The target is an acyl carrier protein from Hyellaceae.

Target sequence: MVSETVGNIVSNCLDIEPEHVTPTANLANDLGMDSLSWQELLITLEERFAIQISDEIAGTLVTVQELIERVVLIIQAKNKQSLQLQL

Starting binder sequence: MSEEEIERVLDELRRMIIEVVKERRRRGGPDGKQILRELIPEFKRLEAALRRGMSPEEVLDLLRAALRKYRA

In silico complex, binder last:
């Protein structure tokens, strides 16, 4: 599942227990994300899912749920683009 | 040094690391995650040195030295 994979990546990047990575958790304020861990997280997600997450999009994300939803949308947009090119 | 002053120095260290990572990625280098994995332990050592009383200028100079190998 994309959501489970994202949650595990967040917990590993921040060196925190997985049970603290709840959908409503604030990435900066609740989980301690800083600019360096944020870059590690983004690069890890980009490699894991073969997607690109711009700094502008990343700056809009506050909670774990928002991060998961955005990753899902980017994956879906990539899959839709691939299908359209085949047609 | 106050905690606020320490955090300002740490923010500058983070900014310097992020700049190097982004520069390498712009030049087509695929190694940004590797660079972060190498530099995170260095960042932590410099934070500890700063908290033990090393001057901010010396901490910054040490990071600059560590970053030189990535600017080839």
């Amino acid at each position: 599942m994309v959501s489970e994979t994202v949650g595990n990546i967040v917990s590993n990047c921040l060196d925190i227990e997985p049970e603290h990575v709840t959908p409503t958790a604030n990435l900066a304020n609740d989980l301690g994300m800083d600019s360096l861990s944020w870059q590690e997280l983004l690069i890890t997600l980009e490699e894991r899912f073969a997607i690109q997450i711009s700094d502008e999009i990343a700056g809009t994300l506050v909670t774990v749920q928002e991060l998961i939803e955005r990753v899902v949308l980017i994956i879906q947009a990539k899959n839709k683009q691939s299908l359209q090119l085949q047609l | 040094m106050s905690e606020e002053e320490i955090e300002r120095v740490l923010d500058e260290l983070r900014r310097m690391i992020i700049e190097v990572v982004k520069e390498r990625r712009r030049r087509g280098g695929p190694d940004g995650k590797q660079i972060l994995r190498e530099l995170i332990p260095e960042f932590k050592r410099l934070e500890a040195a700063l908290r033990r009383g090393m001057s901010p200028e010396e901490v910054l100079d040490l990071l600059r030295a560590a970053l030189r190998k990535y600017r080839a």

All structures here are computed, and the effect of each change is inferred from a model's rating of the predicted interface, not measured.

## Round 1: Positions 17, 18 and 22

Together, Ile17→Leu, Ile18→Val and Lys22→Pro are expected to reduce affinity sharply. In the parent sequence, these first-helix positions grip the target: Ile17 rests on its Leu36, Ile18 on its Ser35, Leu36 and Gln39, and Lys22 forms a salt bridge with its Asp55. The variant has no reliable placement. Proline disrupts helices and is a plausible cause, though it is not tested alone.

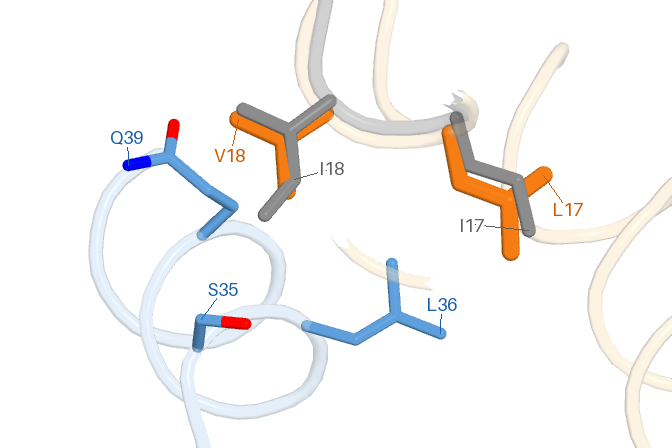
Ile18→Val and Ile17→Leu overlaid on the parent's pose near target Ser35, Leu36 and Gln39, with old side chains gray, new ones orange and target residues blue. Throughout, dashed lines are the polar contacts of just the one model drawn; a bond that most other predictions lack is treated as absent in the text.

## Round 2: Positions 14, 25 and 33

With Arg14→Asp, Arg25→Lys and Lys33→Glu, predicted binding is greatly reduced. The parent's Arg14 pairs with target Asp34, Arg25 pairs with target Glu46, and Lys33 lies against target Ile43 and Glu47. Two new negative charges would face acidic residues, so repulsion may explain why no clear pose emerges.

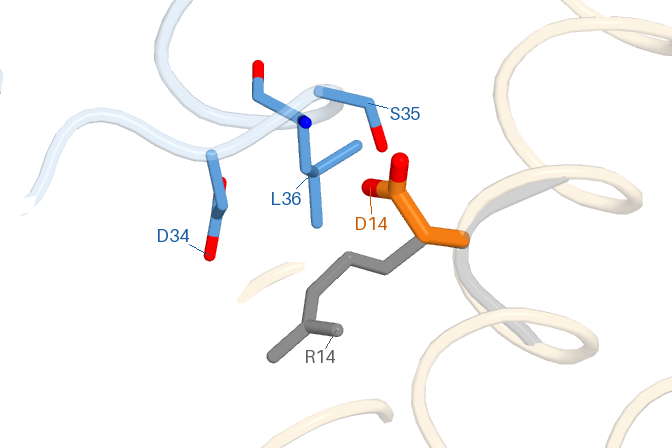
Arg14→Asp overlaid on the parent's pose, beside target Asp34, Ser35 and Leu36.

## Round 3: Position 22

Lys22→Asn leaves predicted binding essentially unchanged. The salt bridge to target Asp55 disappears, as do binder Ile18's contacts. Meanwhile, binder Lys33 and Arg37 gain bridges to target Glu46 and Glu47, respectively, which may compensate. The parent sequence stays.

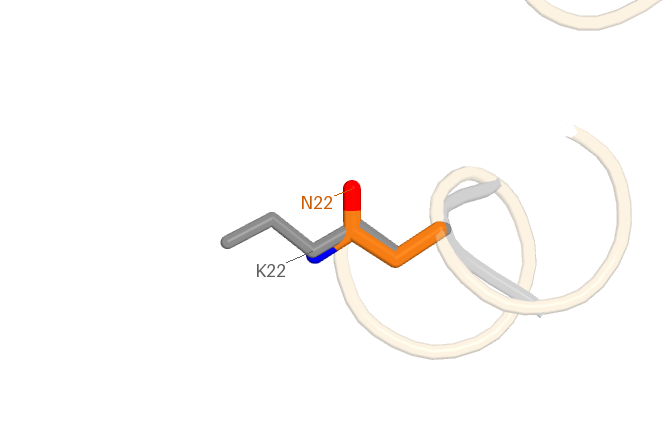
Lys22→Asn, with the old binder overlaid on the new pose and no target residue near enough to draw.

## Round 4: Positions 22 and 40

The variant carrying Lys22→Ser and Ile40→Val is inferior by the score, and its placement is uncertain. Serine cannot form the salt bridge to target Asp55, and valine offers less surface to target Leu36. Since the bridge was dispensable in round 3, suspicion falls partly on position 40.

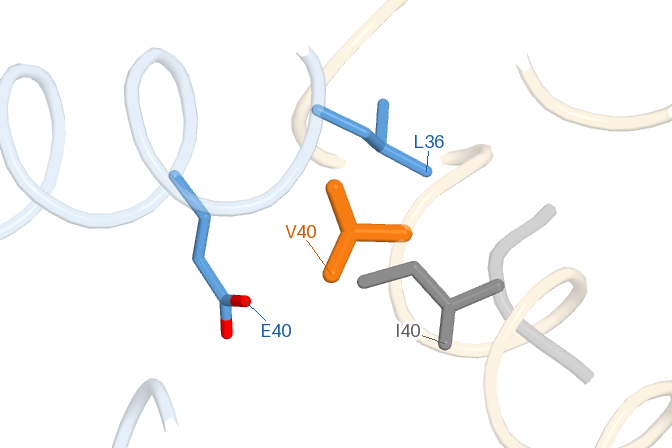
Ile40→Val near target Leu36 and Glu40.

## Round 5: Positions 14, 18 and 36

Predicted binding is much reduced by Arg14→His, Ile18→Phe and Leu36→Phe. All three original residues touch the target's Leu36, and the binder's own Leu36, on the second helix, also meets target Gln39 and Glu40. No dependable pose remains. Two rings might crowd this patch, while histidine is a short, mostly neutral partner for target Asp34.

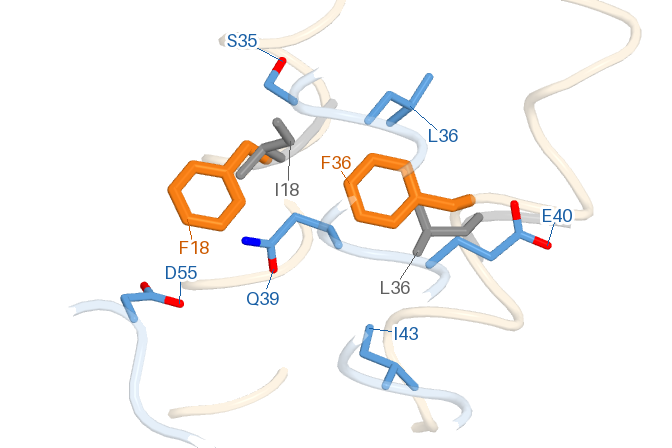
Ile18→Phe and Leu36→Phe overlaid on the parent's pose, near target Ser35, Leu36, Gln39, Glu40, Ile43 and Asp55.

## Round 6: Position 33

Lys33→Arg is expected to reduce affinity. Lysine lies along target Ile43 and Glu47, whereas the arginine variant cannot be placed with confidence. The positive charge is preserved, and the contacts offer no explanation.

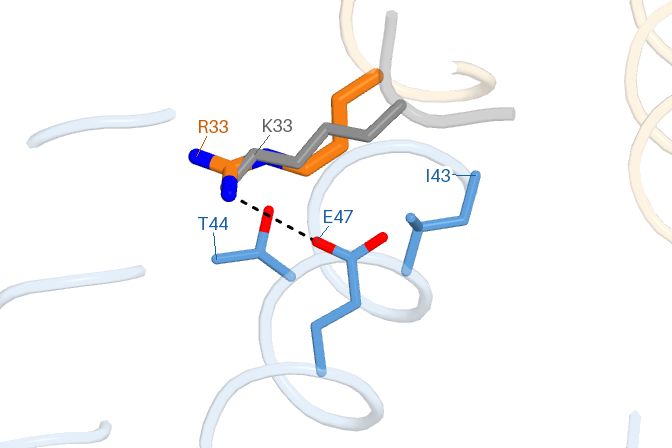
Lys33→Arg beside target Ile43, Thr44 and Glu47.

## Round 7: Positions 17 and 43

Combining Ile17→Leu with Phe43→Tyr reduces predicted binding. Both original side chains press against target Leu36, and the variant's pose is unresolved. Altered branching or an added polar hydroxyl could each disturb this hydrophobic cluster.

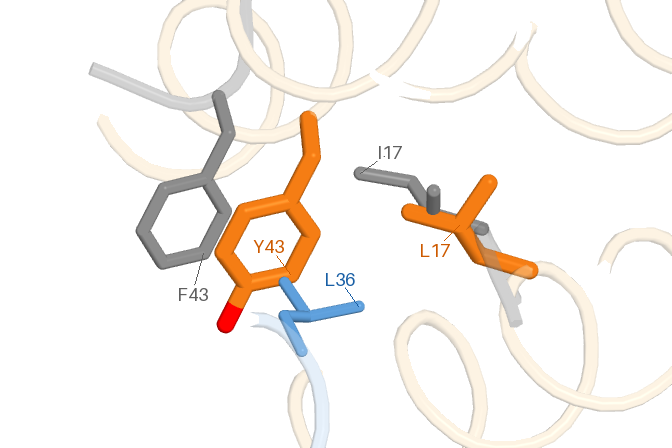
Ile17→Leu and Phe43→Tyr around target Leu36.

## Round 8: Position 36

Leu36→Ile in the binder is inferior by the score. The leucine touches target Leu36, Gln39 and Glu40, but isoleucine yields no trustworthy pose. The two are equal in size, so branching next to the backbone may be the difficulty.

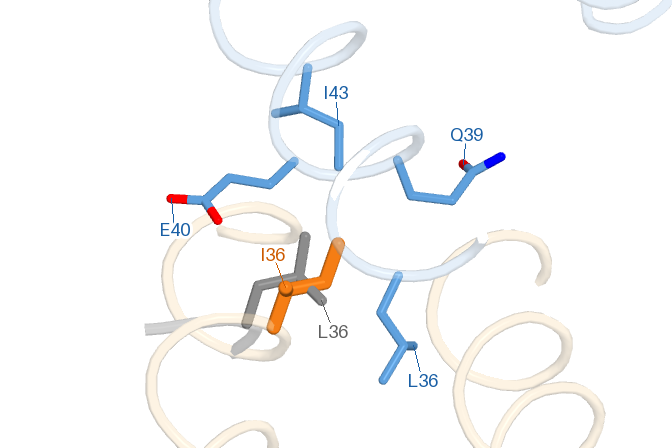
Binder Leu36→Ile facing target Leu36, Gln39, Glu40 and Ile43.

## Round 9: Position 14

On its own, Arg14→Met is expected to reduce affinity substantially. Arginine both leans on target Leu36 and pairs with target Asp34. Methionine is long but uncharged, and the model finds no convincing placement. Charge therefore seems important here, consistent with rounds 2 and 5.

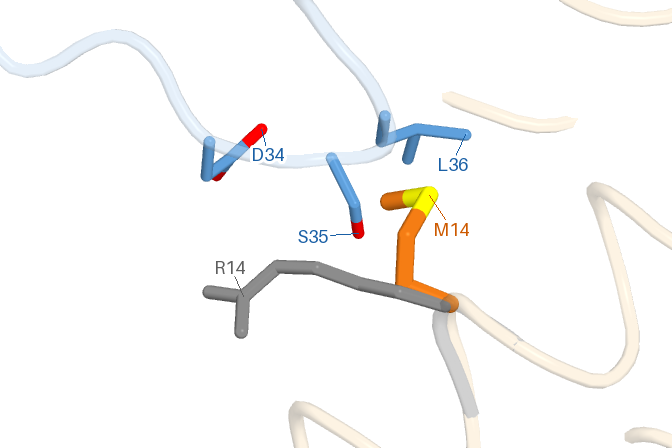
Arg14→Met overlaid on the parent's pose, next to target Asp34, Ser35 and Leu36.

## Round 10: Positions 1, 18 and 19

Predicted binding is about the same after Met1→Pro, Ile18→Val and Glu19→Asp. Positions 1 and 19 make no steady target contact before or after, and Val18 keeps isoleucine's three partners. Binder Val21 and Lys22 gain contact with target Gln39, while Lys22 loses its salt bridge and binder Leu36 and Ile40 leave target Leu36. Valine appears tolerable, but the parent sequence is retained.

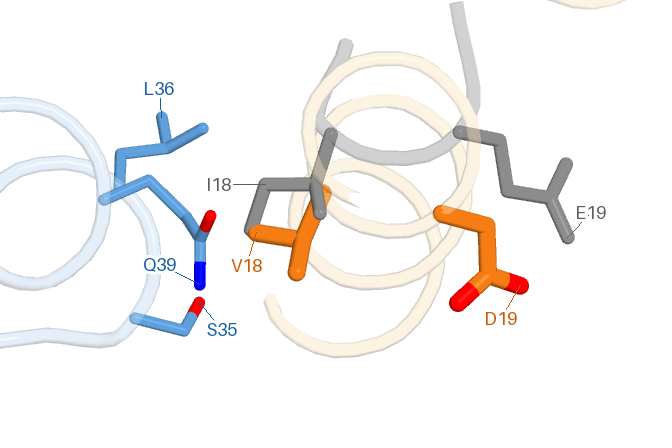
Ile18→Val and Glu19→Asp, with target Ser35, Leu36 and Gln39.

## Round 11: Positions 14 and 18

Arg14→Asn with Ile18→Asn is far inferior by the score and gives no well-defined pose. The pair removes the charge facing target Asp34 and puts a polar amide where isoleucine covered target Leu36. Losing the arginine may be enough, judging from round 9.

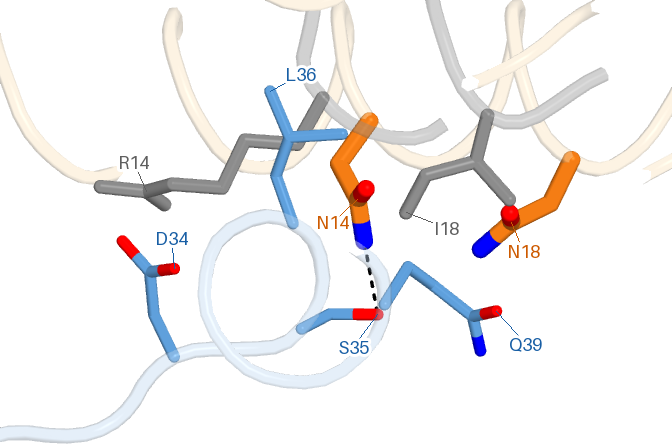
Arg14→Asn and Ile18→Asn near target Asp34, Ser35, Leu36 and Gln39.

## Round 12: Positions 18 and 40

Ile18→Val and Ile40→Met are expected to enhance affinity, and both enter the parent sequence. Val18 keeps target Ser35, Leu36 and Gln39, and Met40 keeps target Leu36. Target Gln39 gains contact with binder Val21 and a hydrogen bond from binder Arg25, although Lys22's salt bridge and two other contacts are lost. A smaller residue on one helix and a more flexible one on the other may let the binder settle better.

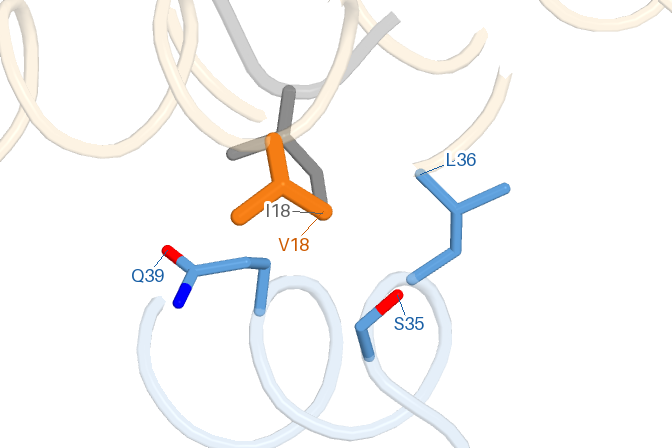
Ile18→Val against target Ser35, Leu36 and Gln39.

## Round 13: Positions 25 and 32

After Arg25→Met and Gly32→Arg, predicted binding is severely reduced. The parent's Arg25 is a hub: it bridges to target Glu46 and Asp55, hydrogen-bonds to the target's Gln39 and Ile53 backbone, and lies on its Leu42 and Ile43. Met25 holds none of these. Where glycine only grazed target Ile43, Arg32 rests on it and pairs with target Glu46, apparently too little to replace the network.

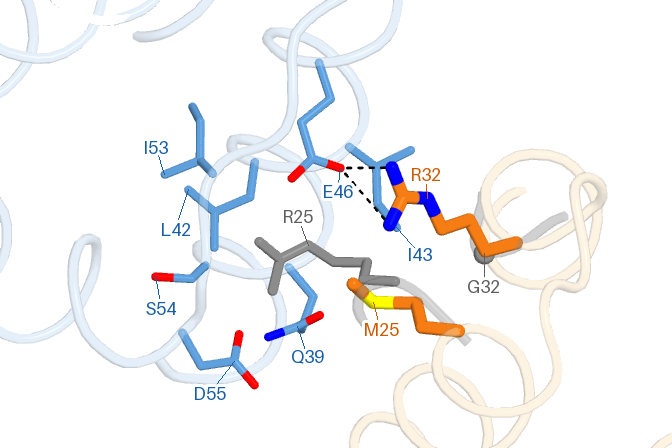
Arg25→Met and Gly32→Arg near target Gln39, Leu42, Ile43, Glu46, Ile53 and Asp55.

## Round 14: Positions 25 and 33

The pair Arg25→Tyr and Lys33→Leu is expected to reduce affinity. Tyr25 touches target Ile43 and Glu47 and hydrogen-bonds to target Glu46, but cannot make arginine's salt bridges. Leu33 keeps target Ile43 and trades a hydrogen bond to target Thr44 for contact with target Glu40. Removing two positive charges probably suits this acidic surface poorly.

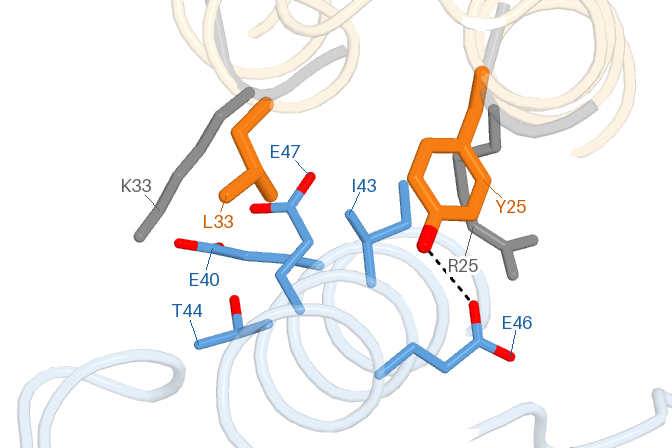
Arg25→Tyr and Lys33→Leu, with the old binder overlaid on the new pose, near target Glu40, Ile43, Thr44, Glu46 and Glu47.

## Round 15: Position 41

With Pro41→Glu, predicted binding is improved, and the change is carried forward. Neither residue makes steady contact with the target. Elsewhere, binder Leu36 gains target Ile43 and Val18 loses target Leu36. The benefit is probably indirect: replacing proline restores a backbone hydrogen-bond donor in the second helix, just after Met40.

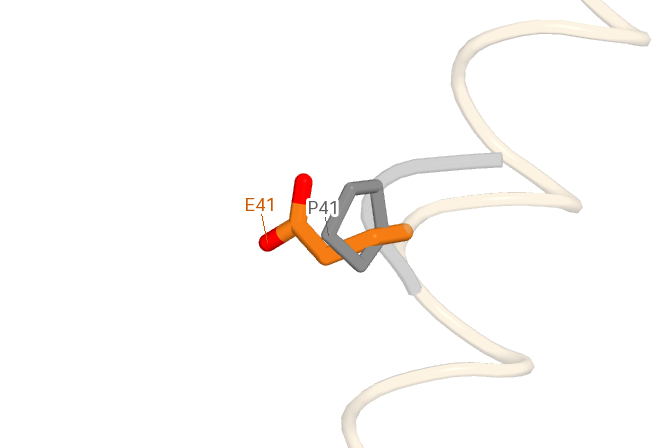
Pro41→Glu, with no target residue close enough to draw.

## Round 16: Positions 30 and 33

Pro30→Ser and Lys33→Leu leave predicted binding roughly unchanged, so neither is kept. Ser30 just brushes target Glu47, where proline had no steady contact. Leu33 again exchanges target Thr44 for Glu40, while binder Arg14 and Arg37 gain salt bridges to target Asp34 and Glu40, respectively. Leucine's tolerance here suggests that Arg25→Tyr was the costlier change in round 14.

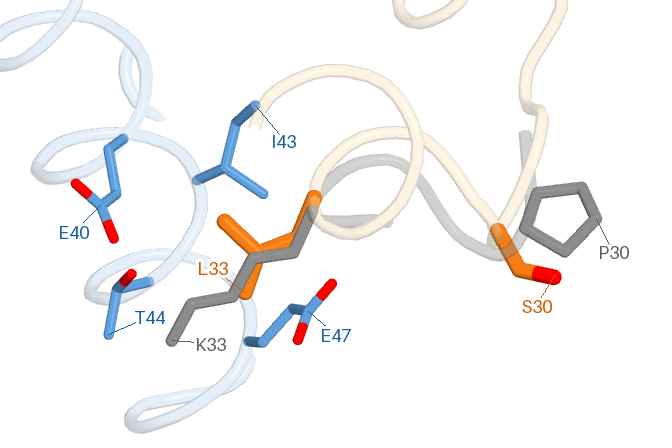
Lys33→Leu and Pro30→Ser beside target Glu40, Ile43, Thr44 and Glu47.

## Round 17: Positions 32, 33 and 36

Gly32→Asp, Lys33→Arg and Leu36→Ser make a variant far superior by the score, which becomes the parent sequence. Arg33 keeps target Ile43 and swaps the Thr44 hydrogen bond for a salt bridge to target Glu47. Asp32 makes no steady contact, and Ser36 only skims target Ile43, giving up leucine's contacts with target Gln39 and Glu40. Binder Met40 now covers those two, so the smaller serine may make room for it. No single change can take the credit, and Lys33→Arg alone was unfavorable in round 6, so context seems to matter.

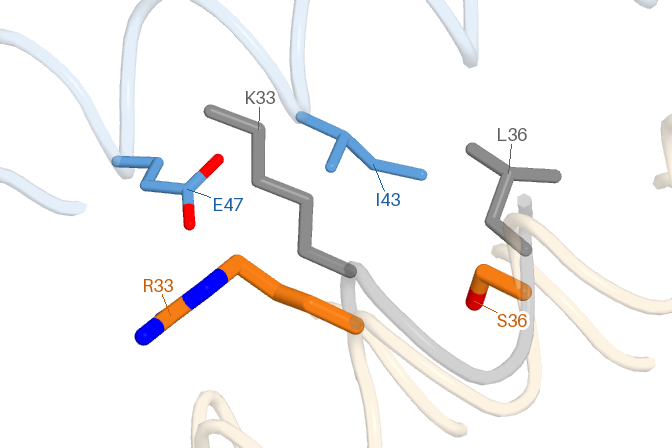
Lys33→Arg and Leu36→Ser, with the old binder overlaid on the new pose, near target Ile43 and Glu47.

## The resulting design

The best design carries Ile18→Val, Gly32→Asp, Lys33→Arg, Leu36→Ser, Ile40→Met and Pro41→Glu. Its interface is confidently modelled, and its predicted binding is greatly improved over the start.

Final binder sequence: MSEEEIERVLDELRRMIVEVVKERRRRGGPDDRQISRELMEEFKRLEAALRRGMSPEEVLDLLRAALRKYRA

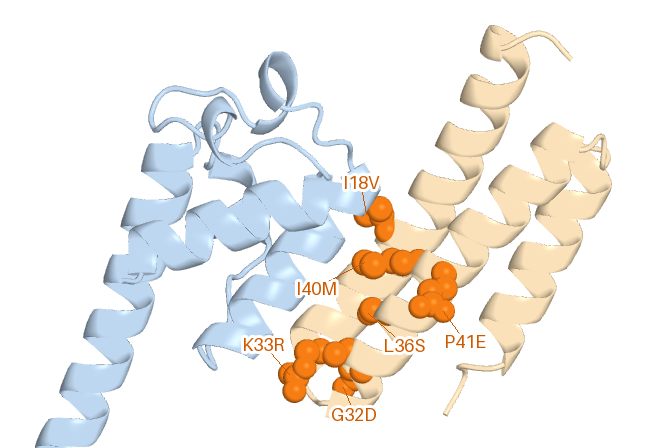
The whole final complex, with the target pale blue, the binder pale orange and side chains that differ from the start as orange spheres.

## What this target wants

The predictions favor a hydrophobic cluster around the target's Leu36, supplied by binder Ile17, Val18, Met40 and Phe43, with Val18, Val21 and Met40 meeting target Gln39.

Around it, they favor long, positive side chains facing the target's acids. Binder Arg14 pairs with Asp34, and Arg25 with Glu46 and Asp55; every variant replacing either fares worse. Binder Arg26 also reaches Asp55, and Arg33 and Arg37 reach Glu47. Positions 22 and 33 are more forgiving, and a small residue at binder position 36 works in the final combination.

The predictions argue against proline within the contact helices and, more tentatively because these come in combinations, against acidic residues facing the target's acids and against added bulk or polarity around its Leu36.